The binder covers a patch of β-strands and adjoining loops on a RimJ/RimL family protein N-acetyltransferase from Halobacteria. This surface offers an exposed phenylalanine, backbone groups free to form hydrogen bonds, and several charged side chains. Facing it is a 71-residue minibinder with three helices.

Target sequence: MADTTVVSSERVSLRPVERDDAEFMQRSTTDPEIRVPLGSTQPSNSHQSETFIEETLEGGDGVSLVVETDDESIGLVAVKSLDQARPELVYWLVPEYHGEGYGSEAVGLFVDYLFRTHDCRGLHARVFDFNDGSQDVVRGLGFTEEGRFREARFVDGDYVDVVHFGLLRREWQAR

Starting binder: SEEERRERYKEVMRDILIKNLGYSPEEAEEQVKAFKSLEDPEYFEEVIAKELLEIVKNDPEARKKLLEAVR

A model of the two together, with the target as the first chain:
């Protein structure tokens, strides 16, 4: 197995998504602790997960990297498209790794990679109001709450607020 | 022009916030001014408009105005 690490920090490394990650990626559509905060509504079978990697991740112009610690896959960081001025971040960790700073470390590493490698002027994230962990990650990295759409999405039986966060390149560079 | 698009998008967003989400005019203006990403018209077209379309899915007049604004 070749080492495909793109960037790393003290505890985490980021590597490209491979087709063999299909079962791991499938968890984001089936595990309620992952799919609900993501707003995922259509669970994928194995074939659909493989197709998603092939057609959407490999076929698109975004970046999708697996978060690893100690050679174990623990999550994903991604942007769907890099031809936007403020690409949208998507990120999740398996529940076993919540609350220990891995999310902040992984997302921070990814943000730094994006701003060093691509000319985007900023980044954007959308987080549901109940997802305190995800909001804490982006706030801790210096994202600013830019807006809030009250009761804008139906998620897990309730209408929830969608909170929009933004980070400018110059704000990241000033840290 | 991008400036004409920015002003048009801010106006349609403000109207939707008031009518469809129950903001006061003051709250809507504050949110539009604070929303830094609205300085990028492509961000509105690619991200915000999709969010607003979901919000107004049961309001045909608001939906029509939004689609006309981003055309």
């Amino acid at each position: 197995m070749a080492d495909t690490t793109v960037v790393s920090s003290e505890r985490v490394s980021l590597r490209p998504v491979e087709r063999d990650d299909a079962e791991f990626m499938q968890r984001s559509t089936t595990d309620p602790e992952i799919r609900v905060p993501l707003g995922s509504t259509q669970p994928s079978n194995s074939h659909q997960s493989e197709t998603f990697i092939e057609e959407t991740l490999e076929g698109g112009d975004g970046v999708s990297l697996v978060v690893e610690t100690d050679d174990e896959s623990i999550g994903l960081v991604a942007v769907k498209s890099l031809d936007q001025a403020r690409p949208e971040l998507v990120y999740w960790l398996v529940p076993e790794y919540h609350g220990e700073g891995y999310g902040s470390e992984a997302v921070g590493l990814f943000v730094d990679y994006l701003f060093r490698t691509h000319d985007c002027r900023g980044l954007h994230a959308r987080v549901f109001d109940f997802n305190d962990g995800s909001q804490d990650v982006v706030r801790g990295l210096g994202f600013t709450e830019e807006g809030r759409f009250r009761e804008a999405r139906f998620v897990d039986g309730d209408y929830v607020d969608v909170v929009h966060f933004g980070l400018l390149r110059r704000e990241w560079q000033a840290r | 022009s991008e400036e004409e698009r920015r002003e048009r998008y801010k106006e349609v967003m403000r109207d939707i916030l008031i009518k469809n989400l129950g903001y006061s005019p003051e709250e809507a203006e504050e949110q539009v001014k604070a929303f830094k990403s609205l300085e990028d018209p492509e961000y509105f077209e690619e991200v915000i408009a999709k969010e607003l379309l979901e919000i107004v899915k049961n309001d045909p007049e608001a939906r029509k105005k939004l689609l006309e604004a981003v055309r």

The structures and binding changes described here all reflect a computer model's assessment of each variant, not measurements.

At the start, binder residues Met13, Leu17, Leu21, Leu52 and Ile55 gather around the target's Phe149. In the binder loop between helices 2 and 3, Phe35 lies against target Glu146, Gly147, Phe149 and His164, while Ser37 hydrogen bonds to target Arg86 and Glu146. Each variant is made from, and compared with, the best design so far, called the incumbent.

## Variant 1: Y23F, F35N, S37A

Here Y23F, F35N and S37A together sharply lower predicted binding. Binder Tyr23, which hydrogen bonds to the backbone of target Arg148, loses its hydroxyl, as does Ser37, and the Phe35 ring gives way to a small polar amide. No reliable complex emerges, so the damage cannot be divided among the three. The starting design remains the incumbent.

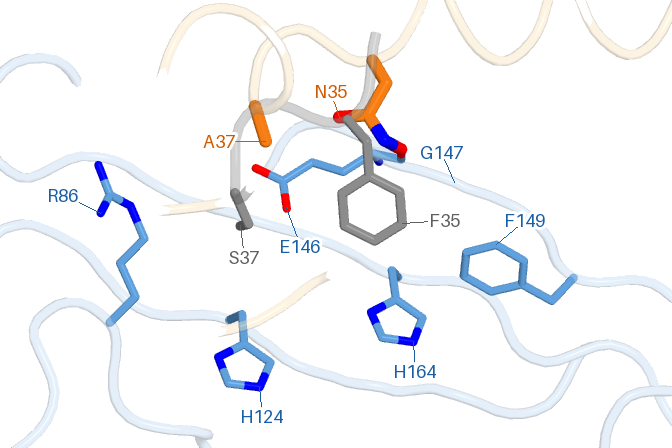
F35N and S37A, with old side chains in gray, new ones in orange, and target Arg86, His124, Glu146, Gly147, Phe149 and His164 in blue. Only one of the repeated predictions is pictured each time, with dashes for its possible hydrogen bonds; the discussion ignores those that don't recur across predictions.

## Variant 2: R5K, Q31N, E39D

Modelling R5K, Q31N and E39D against the target places this variant far above the incumbent. Binder positions 5 and 39 make no lasting target contact before or after. In helix 2, the shorter Asn31 keeps glutamine's hydrogen bond to the target's Arg148 backbone but no longer rests on Gly147.

Elsewhere, binder Leu21, Phe35 and Lys36 gain contact with target Ala152, Arg148 and Thr144 respectively, while binder Tyr23 loses its bond to Arg148 and Tyr43 leaves target His124. The shorter amide may let its neighbours settle closer, but no mutation is tested alone. All three are carried forward.

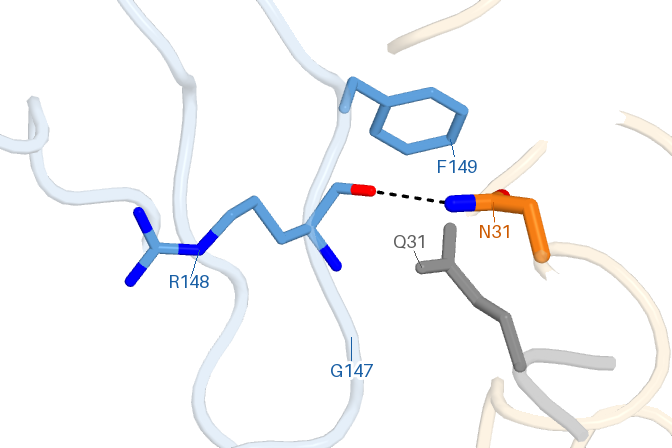
Q31N beside target Gly147, Arg148 and Phe149.

## Variant 3: F35R, E42L, V47L

If the binder takes on F35R, E42L and V47L, its engagement with the target is predicted to be severely impaired. In the incumbent, Phe35 covers the target strand from Glu146 to Phe149, and helix 3 residues Glu42 and Val47 touch target Ala85 and His124. The variant cannot be placed with confidence. Burying a charge where the ring sat is one plausible cause.

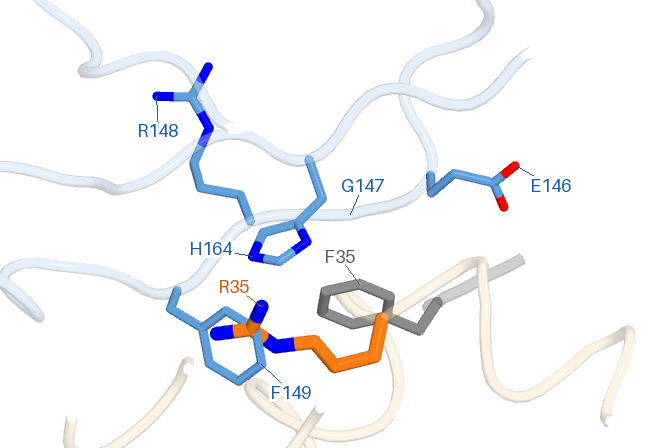
F35R laid onto the incumbent's pose, with target Glu146 to Phe149 and His164.

## Variant 4: F35I, E42D, V47L

With F35I, E42D and V47L, the binder is predicted to bind far less tightly. The same contacts are at stake, and despite milder chemistry the model again finds no convincing arrangement. Branched isoleucine may be a poor substitute for a flat ring against a strand, but this variant shares V47L with the previous one, so that mutation is also a suspect.

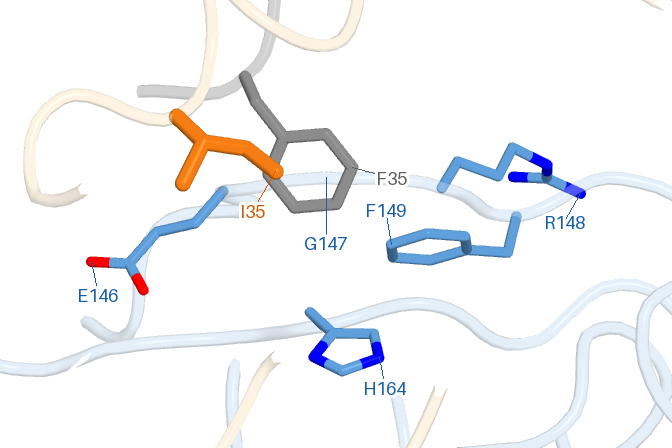
F35I with target Glu146 to Phe149 and His164.

## Variant 5: F35W

Here F35W raises predicted binding. Binder Trp35 touches the same target residues as phenylalanine did: Glu146, Gly147, Arg148, Phe149 and His164. Glycine has no side chain, so Gly147 leaves room for a flat ring to approach the strand, and the larger indole probably covers this area more fully. The gain belongs to this single mutation, which joins the incumbent.

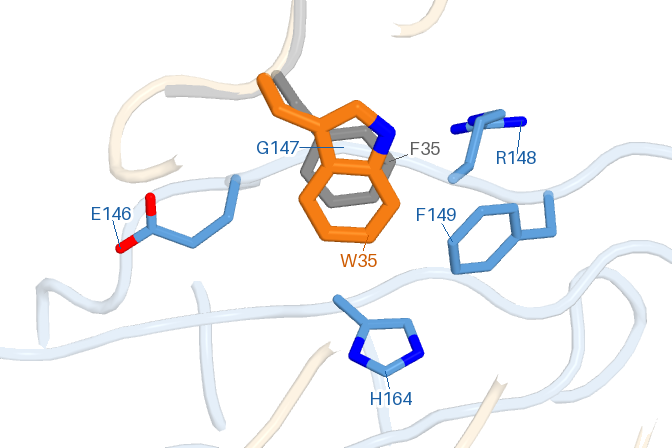
F35W against target Glu146 to Phe149 and His164.

## Variant 6: R6I, Y9K, L38V

The prediction for R6I, Y9K and L38V places the variant about level with the incumbent. None of these binder positions, two in helix 1 and one in a loop, holds the target before or after. Binder Ser37 loses its hydrogen bonds to target Glu146 while Tyr43 gains one, so small shifts may offset each other. The mutations are not kept.

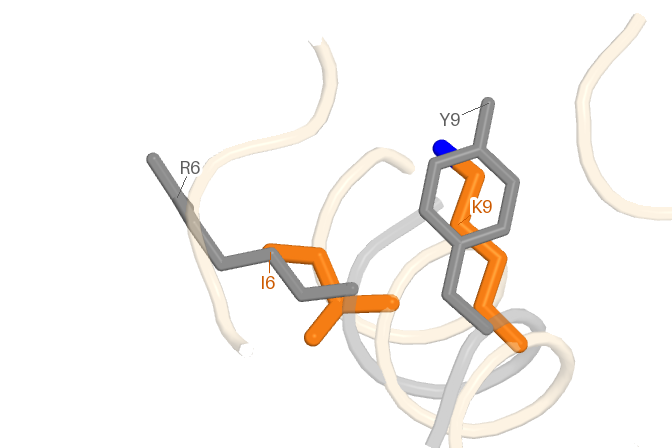
R6I and Y9K, with no target residue near enough to draw.

## Variant 7: P41L

If the binder takes on P41L, its engagement is expected to weaken. Neither residue at this position, early in helix 3, makes steady target contact. Binder Ser37 loses a backbone hydrogen bond to target Glu146 and Tyr43 gains a bond there, but both changes also occur in variant 6, so the contacts do not explain the drop. Proline may help set the start of the helix, and it stays.

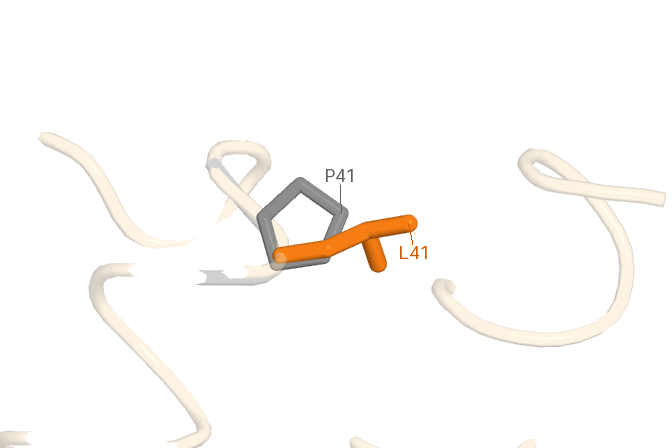
P41L, with no target residue within drawing range.

## Variant 8: L17A

With L17A, the modelled binder appears to bind about as tightly. Leu17 in helix 1 touches target Phe149, which alanine does not reach. Binder Ile48 also loses contact with that ring, and Asn31 and Ser37 each lose a hydrogen bond. Apparently some contacts around Phe149 are dispensable. With nothing gained, the incumbent keeps leucine.

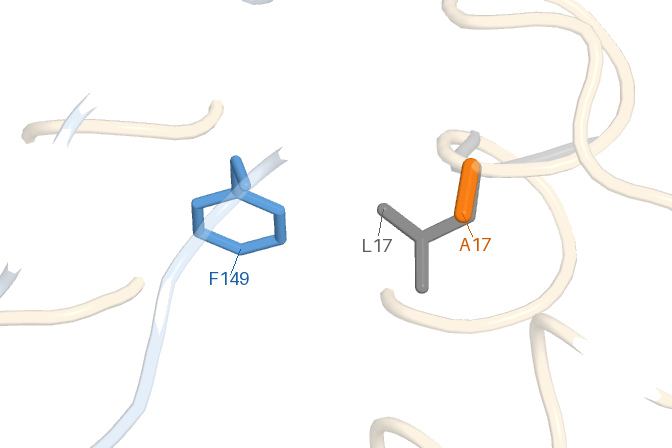
L17A beside target Phe149.

## Variant 9: Y23K, W35N, S37A

Here Y23K, W35N and S37A greatly reduce computed binding. In the incumbent, Tyr23 rests on target Arg150 and bonds to its backbone, Trp35 covers the strand, and Ser37 bonds to target Arg86 and Glu146. Without two rings and the serine hydroxyl, the binder has no dependable placement. This echoes variant 1, again without isolating a cause.

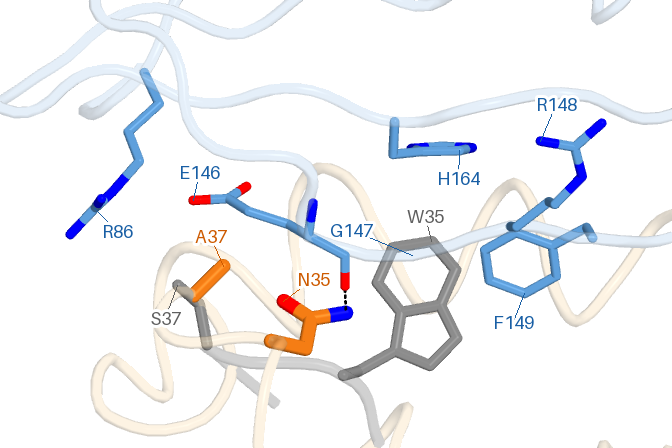
W35N and S37A with target Arg86, Glu146 to Phe149 and His164.

## Variant 10: L52R

Modelling L52R places it far below the incumbent. Binder Leu52 in helix 3 presses against target Phe149, and with arginine there the complex becomes uncertain. A long, charged side chain probably disrupts the hydrophobic cluster around that ring, and perhaps the packing of the binder's own helices.

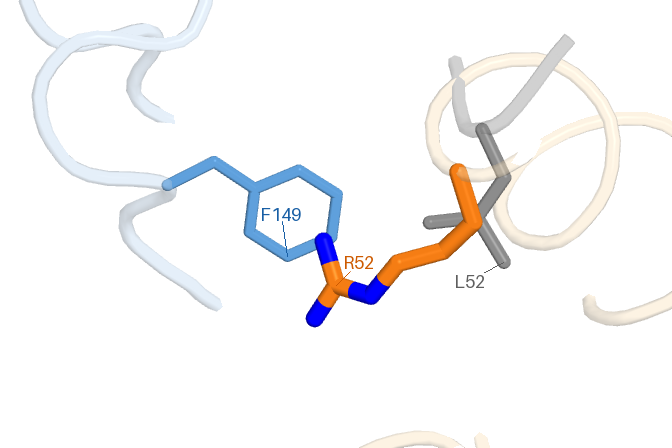
L52R beside target Phe149.

## Variant 11: L17Y, D40N, Y43F

If the binder takes on L17Y, D40N and Y43F, its predicted engagement falls steeply. Binder Tyr17 still touches target Phe149 and adds a bond to the Arg148 backbone, while binder Asn31 loses its own bond there. In the loop, Asp40's salt bridge to target Arg86 dwindles to a glancing contact from neutral Asn40. Binder Phe43 stays against Arg86 but leaves target Glu146. A weaker hold on this charged patch is a reasonable explanation, though the larger residue at 17 may contribute.

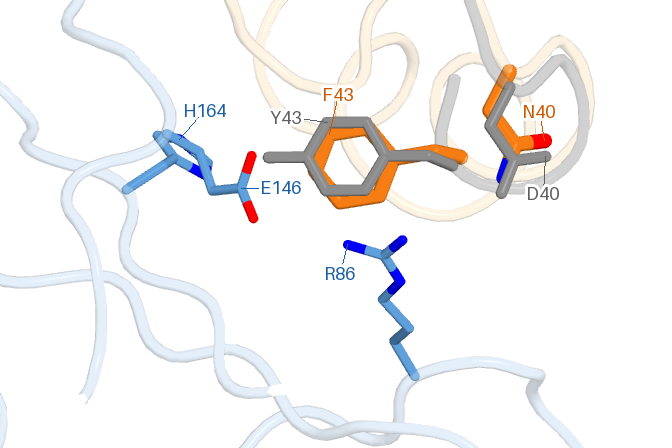
Y43F and D40N with target Arg86, Glu146 and His164.

## Variant 12: K36R, K50R, E54N

With K36R, K50R and E54N, the binder is expected to bind less tightly. Binder Arg36 preserves lysine's contacts with target Thr144 and Glu146. In helix 3, Arg50 keeps the bond to target Gln84 and adds a salt bridge to Glu88, and Asn54 still touches target Arg153.

Elsewhere, binder Tyr43 replaces Ser37 in bonding to Glu146, and Glu42 leaves target Ala85. The contacts give no clear cause, although removing a negative charge beside Arg153 may matter. An extra salt bridge does not guarantee improvement.

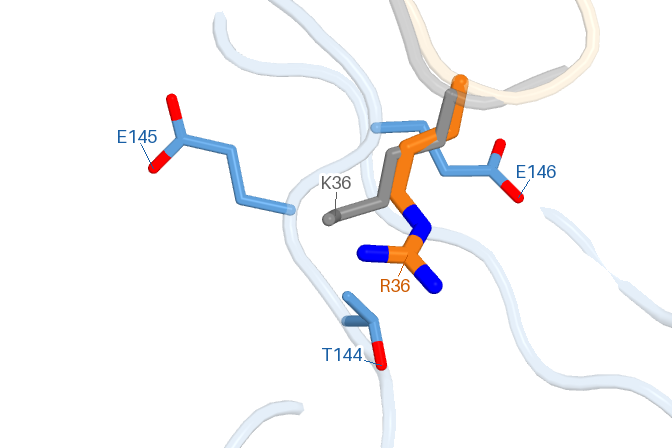
K36R beside target Thr144, Glu145 and Glu146.

## Variant 13: L21Y

Here L21Y lowers predicted binding by a wide margin. Leu21, at the end of binder helix 1, touches target Phe149 and Ala152. Tyrosine stays on Ala152 and bonds to its backbone but gives up Phe149, and binder Glu51 loses a hydrogen bond to target His164. The site seems to suit a compact aliphatic side chain better than a long ring with a polar tip.

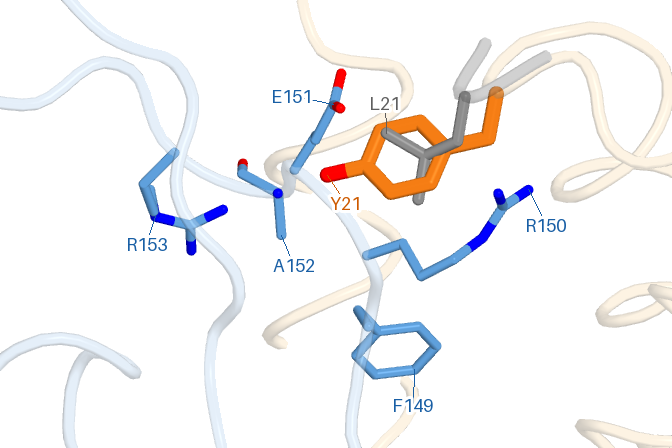
L21Y with target Phe149 to Arg153.

## Variant 14: Y23P, Y43H, E54R

The prediction for Y23P, Y43H and E54R puts the variant far below the incumbent. The original binder residues lie against target Arg150, the Arg86 and Glu146 pair, and Arg153 respectively. The new contacts cannot be read, since no trustworthy complex results. Proline could distort the loop, histidine offers a smaller ring, and arginine could repel Arg153.

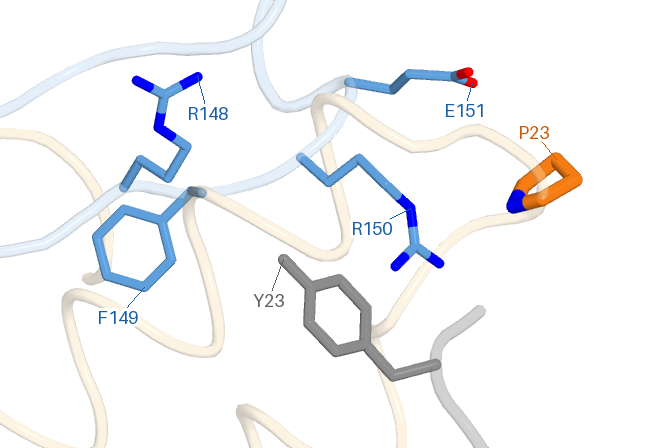
Y23P laid onto the incumbent's pose, with target Arg148 to Glu151.

## Variant 15: K36Y

If the binder takes on K36Y, its engagement is predicted to suffer badly. Binder Lys36 lies along target Thr144 and Glu146, and its backbone hydrogen bonds to that of Glu146. With tyrosine, the model cannot position the binder reliably. Since arginine preserves these contacts, the loop may need a flexible, positive side chain beside this acidic stretch.

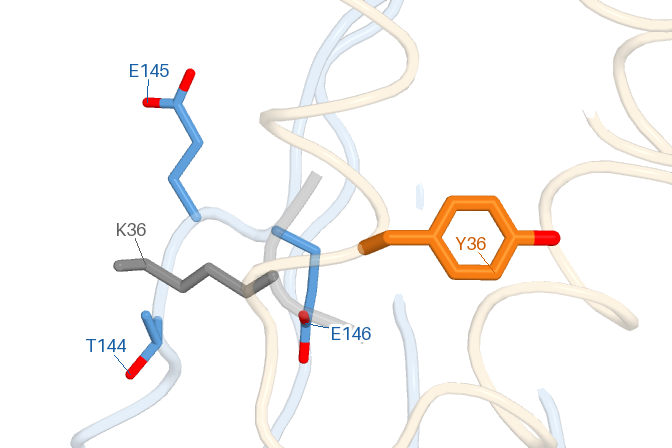
K36Y laid onto the incumbent's pose, with target Thr144, Glu145 and Glu146.

## Variant 16: L21Y, E46R, I48V

With L21Y, E46R and I48V, the modelled binder appears to bind far less tightly. In the incumbent's helix 3, Glu46 bonds to the backbone of target Ala85 and Arg86, and Ile48 touches target Phe149. The variant's placement is unresolved. L21Y is already costly alone, so this says little about the other two, although arginine cannot accept hydrogen bonds as a carboxylate does.

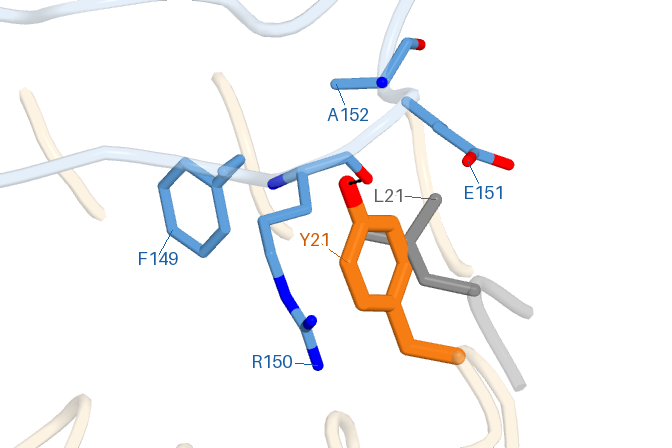
L21Y with target Phe149 to Ala152.

## Variant 17: L21F, W35N, V47I

Here L21F, W35N and V47I strongly lower predicted binding. The binder side chains facing target Ala152 and His124 grow, the indole over the target strand disappears, and no credible complex remains. Every variant with Asn35 fares very poorly, which points toward the missing ring, but each also carries other mutations.

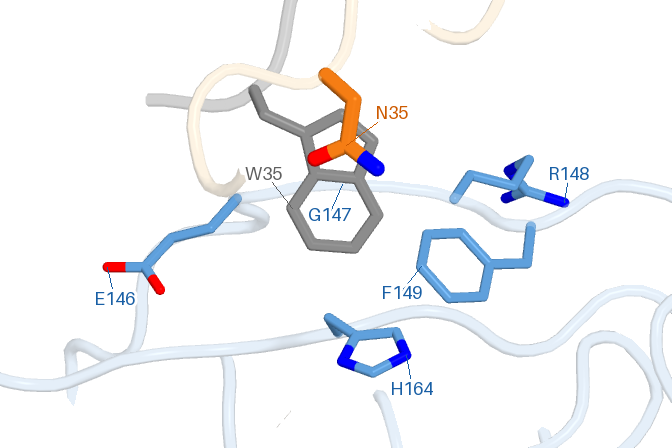
W35N with target Glu146 to Phe149 and His164.

## What the target wants

The best design is variant 5, which carries R5K, Q31N, E39D and F35W. It ranks far above the start, and its interface is predicted with confidence.

Final binder: SEEEKRERYKEVMRDILIKNLGYSPEEAEENVKAWKSLDDPEYFEEVIAKELLEIVKNDPEARKKLLEAVR

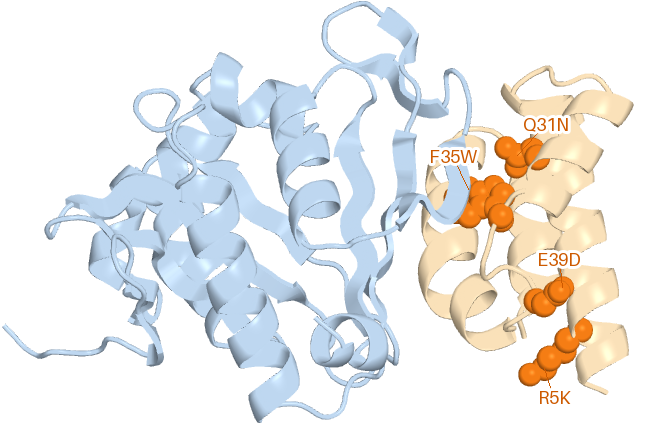
The final complex, with the target in pale blue, the binder in pale orange and side chains that differ from the start as orange spheres.

The predictions favor a broad aromatic side chain at binder position 35, lying over target Glu146 to Phe149 and His164. Tryptophan outperforms phenylalanine, and all variants without a ring there do far worse, though always alongside other mutations. Around target Phe149 they favor aliphatic packing, especially from binder Leu21 and Leu52. Binder Met13, Ile48 and Ile55 also join this cluster, and Leu17 can shrink to alanine.

At the polar edge, the predictions favor binder Lys36 along target Thr144 and Glu146, with Pro41 retained early in helix 3. Grouped mutations give weaker support to binder Asn31 at the target's Arg148 backbone, Tyr23 at Arg150, and Asp40 and Tyr43 near Arg86. Binder Glu51, never varied, pairs with target Arg126 and Arg153, consistent with acidic side chains suiting the target's arginines.

The changes the predictions most clearly advise against are arginine at binder position 52, tyrosine at 21 or 36, and leucine at 41. They also caution against giving up the ring at 35, or trading hydrophobic contact with target Phe149 for a new hydrogen bond.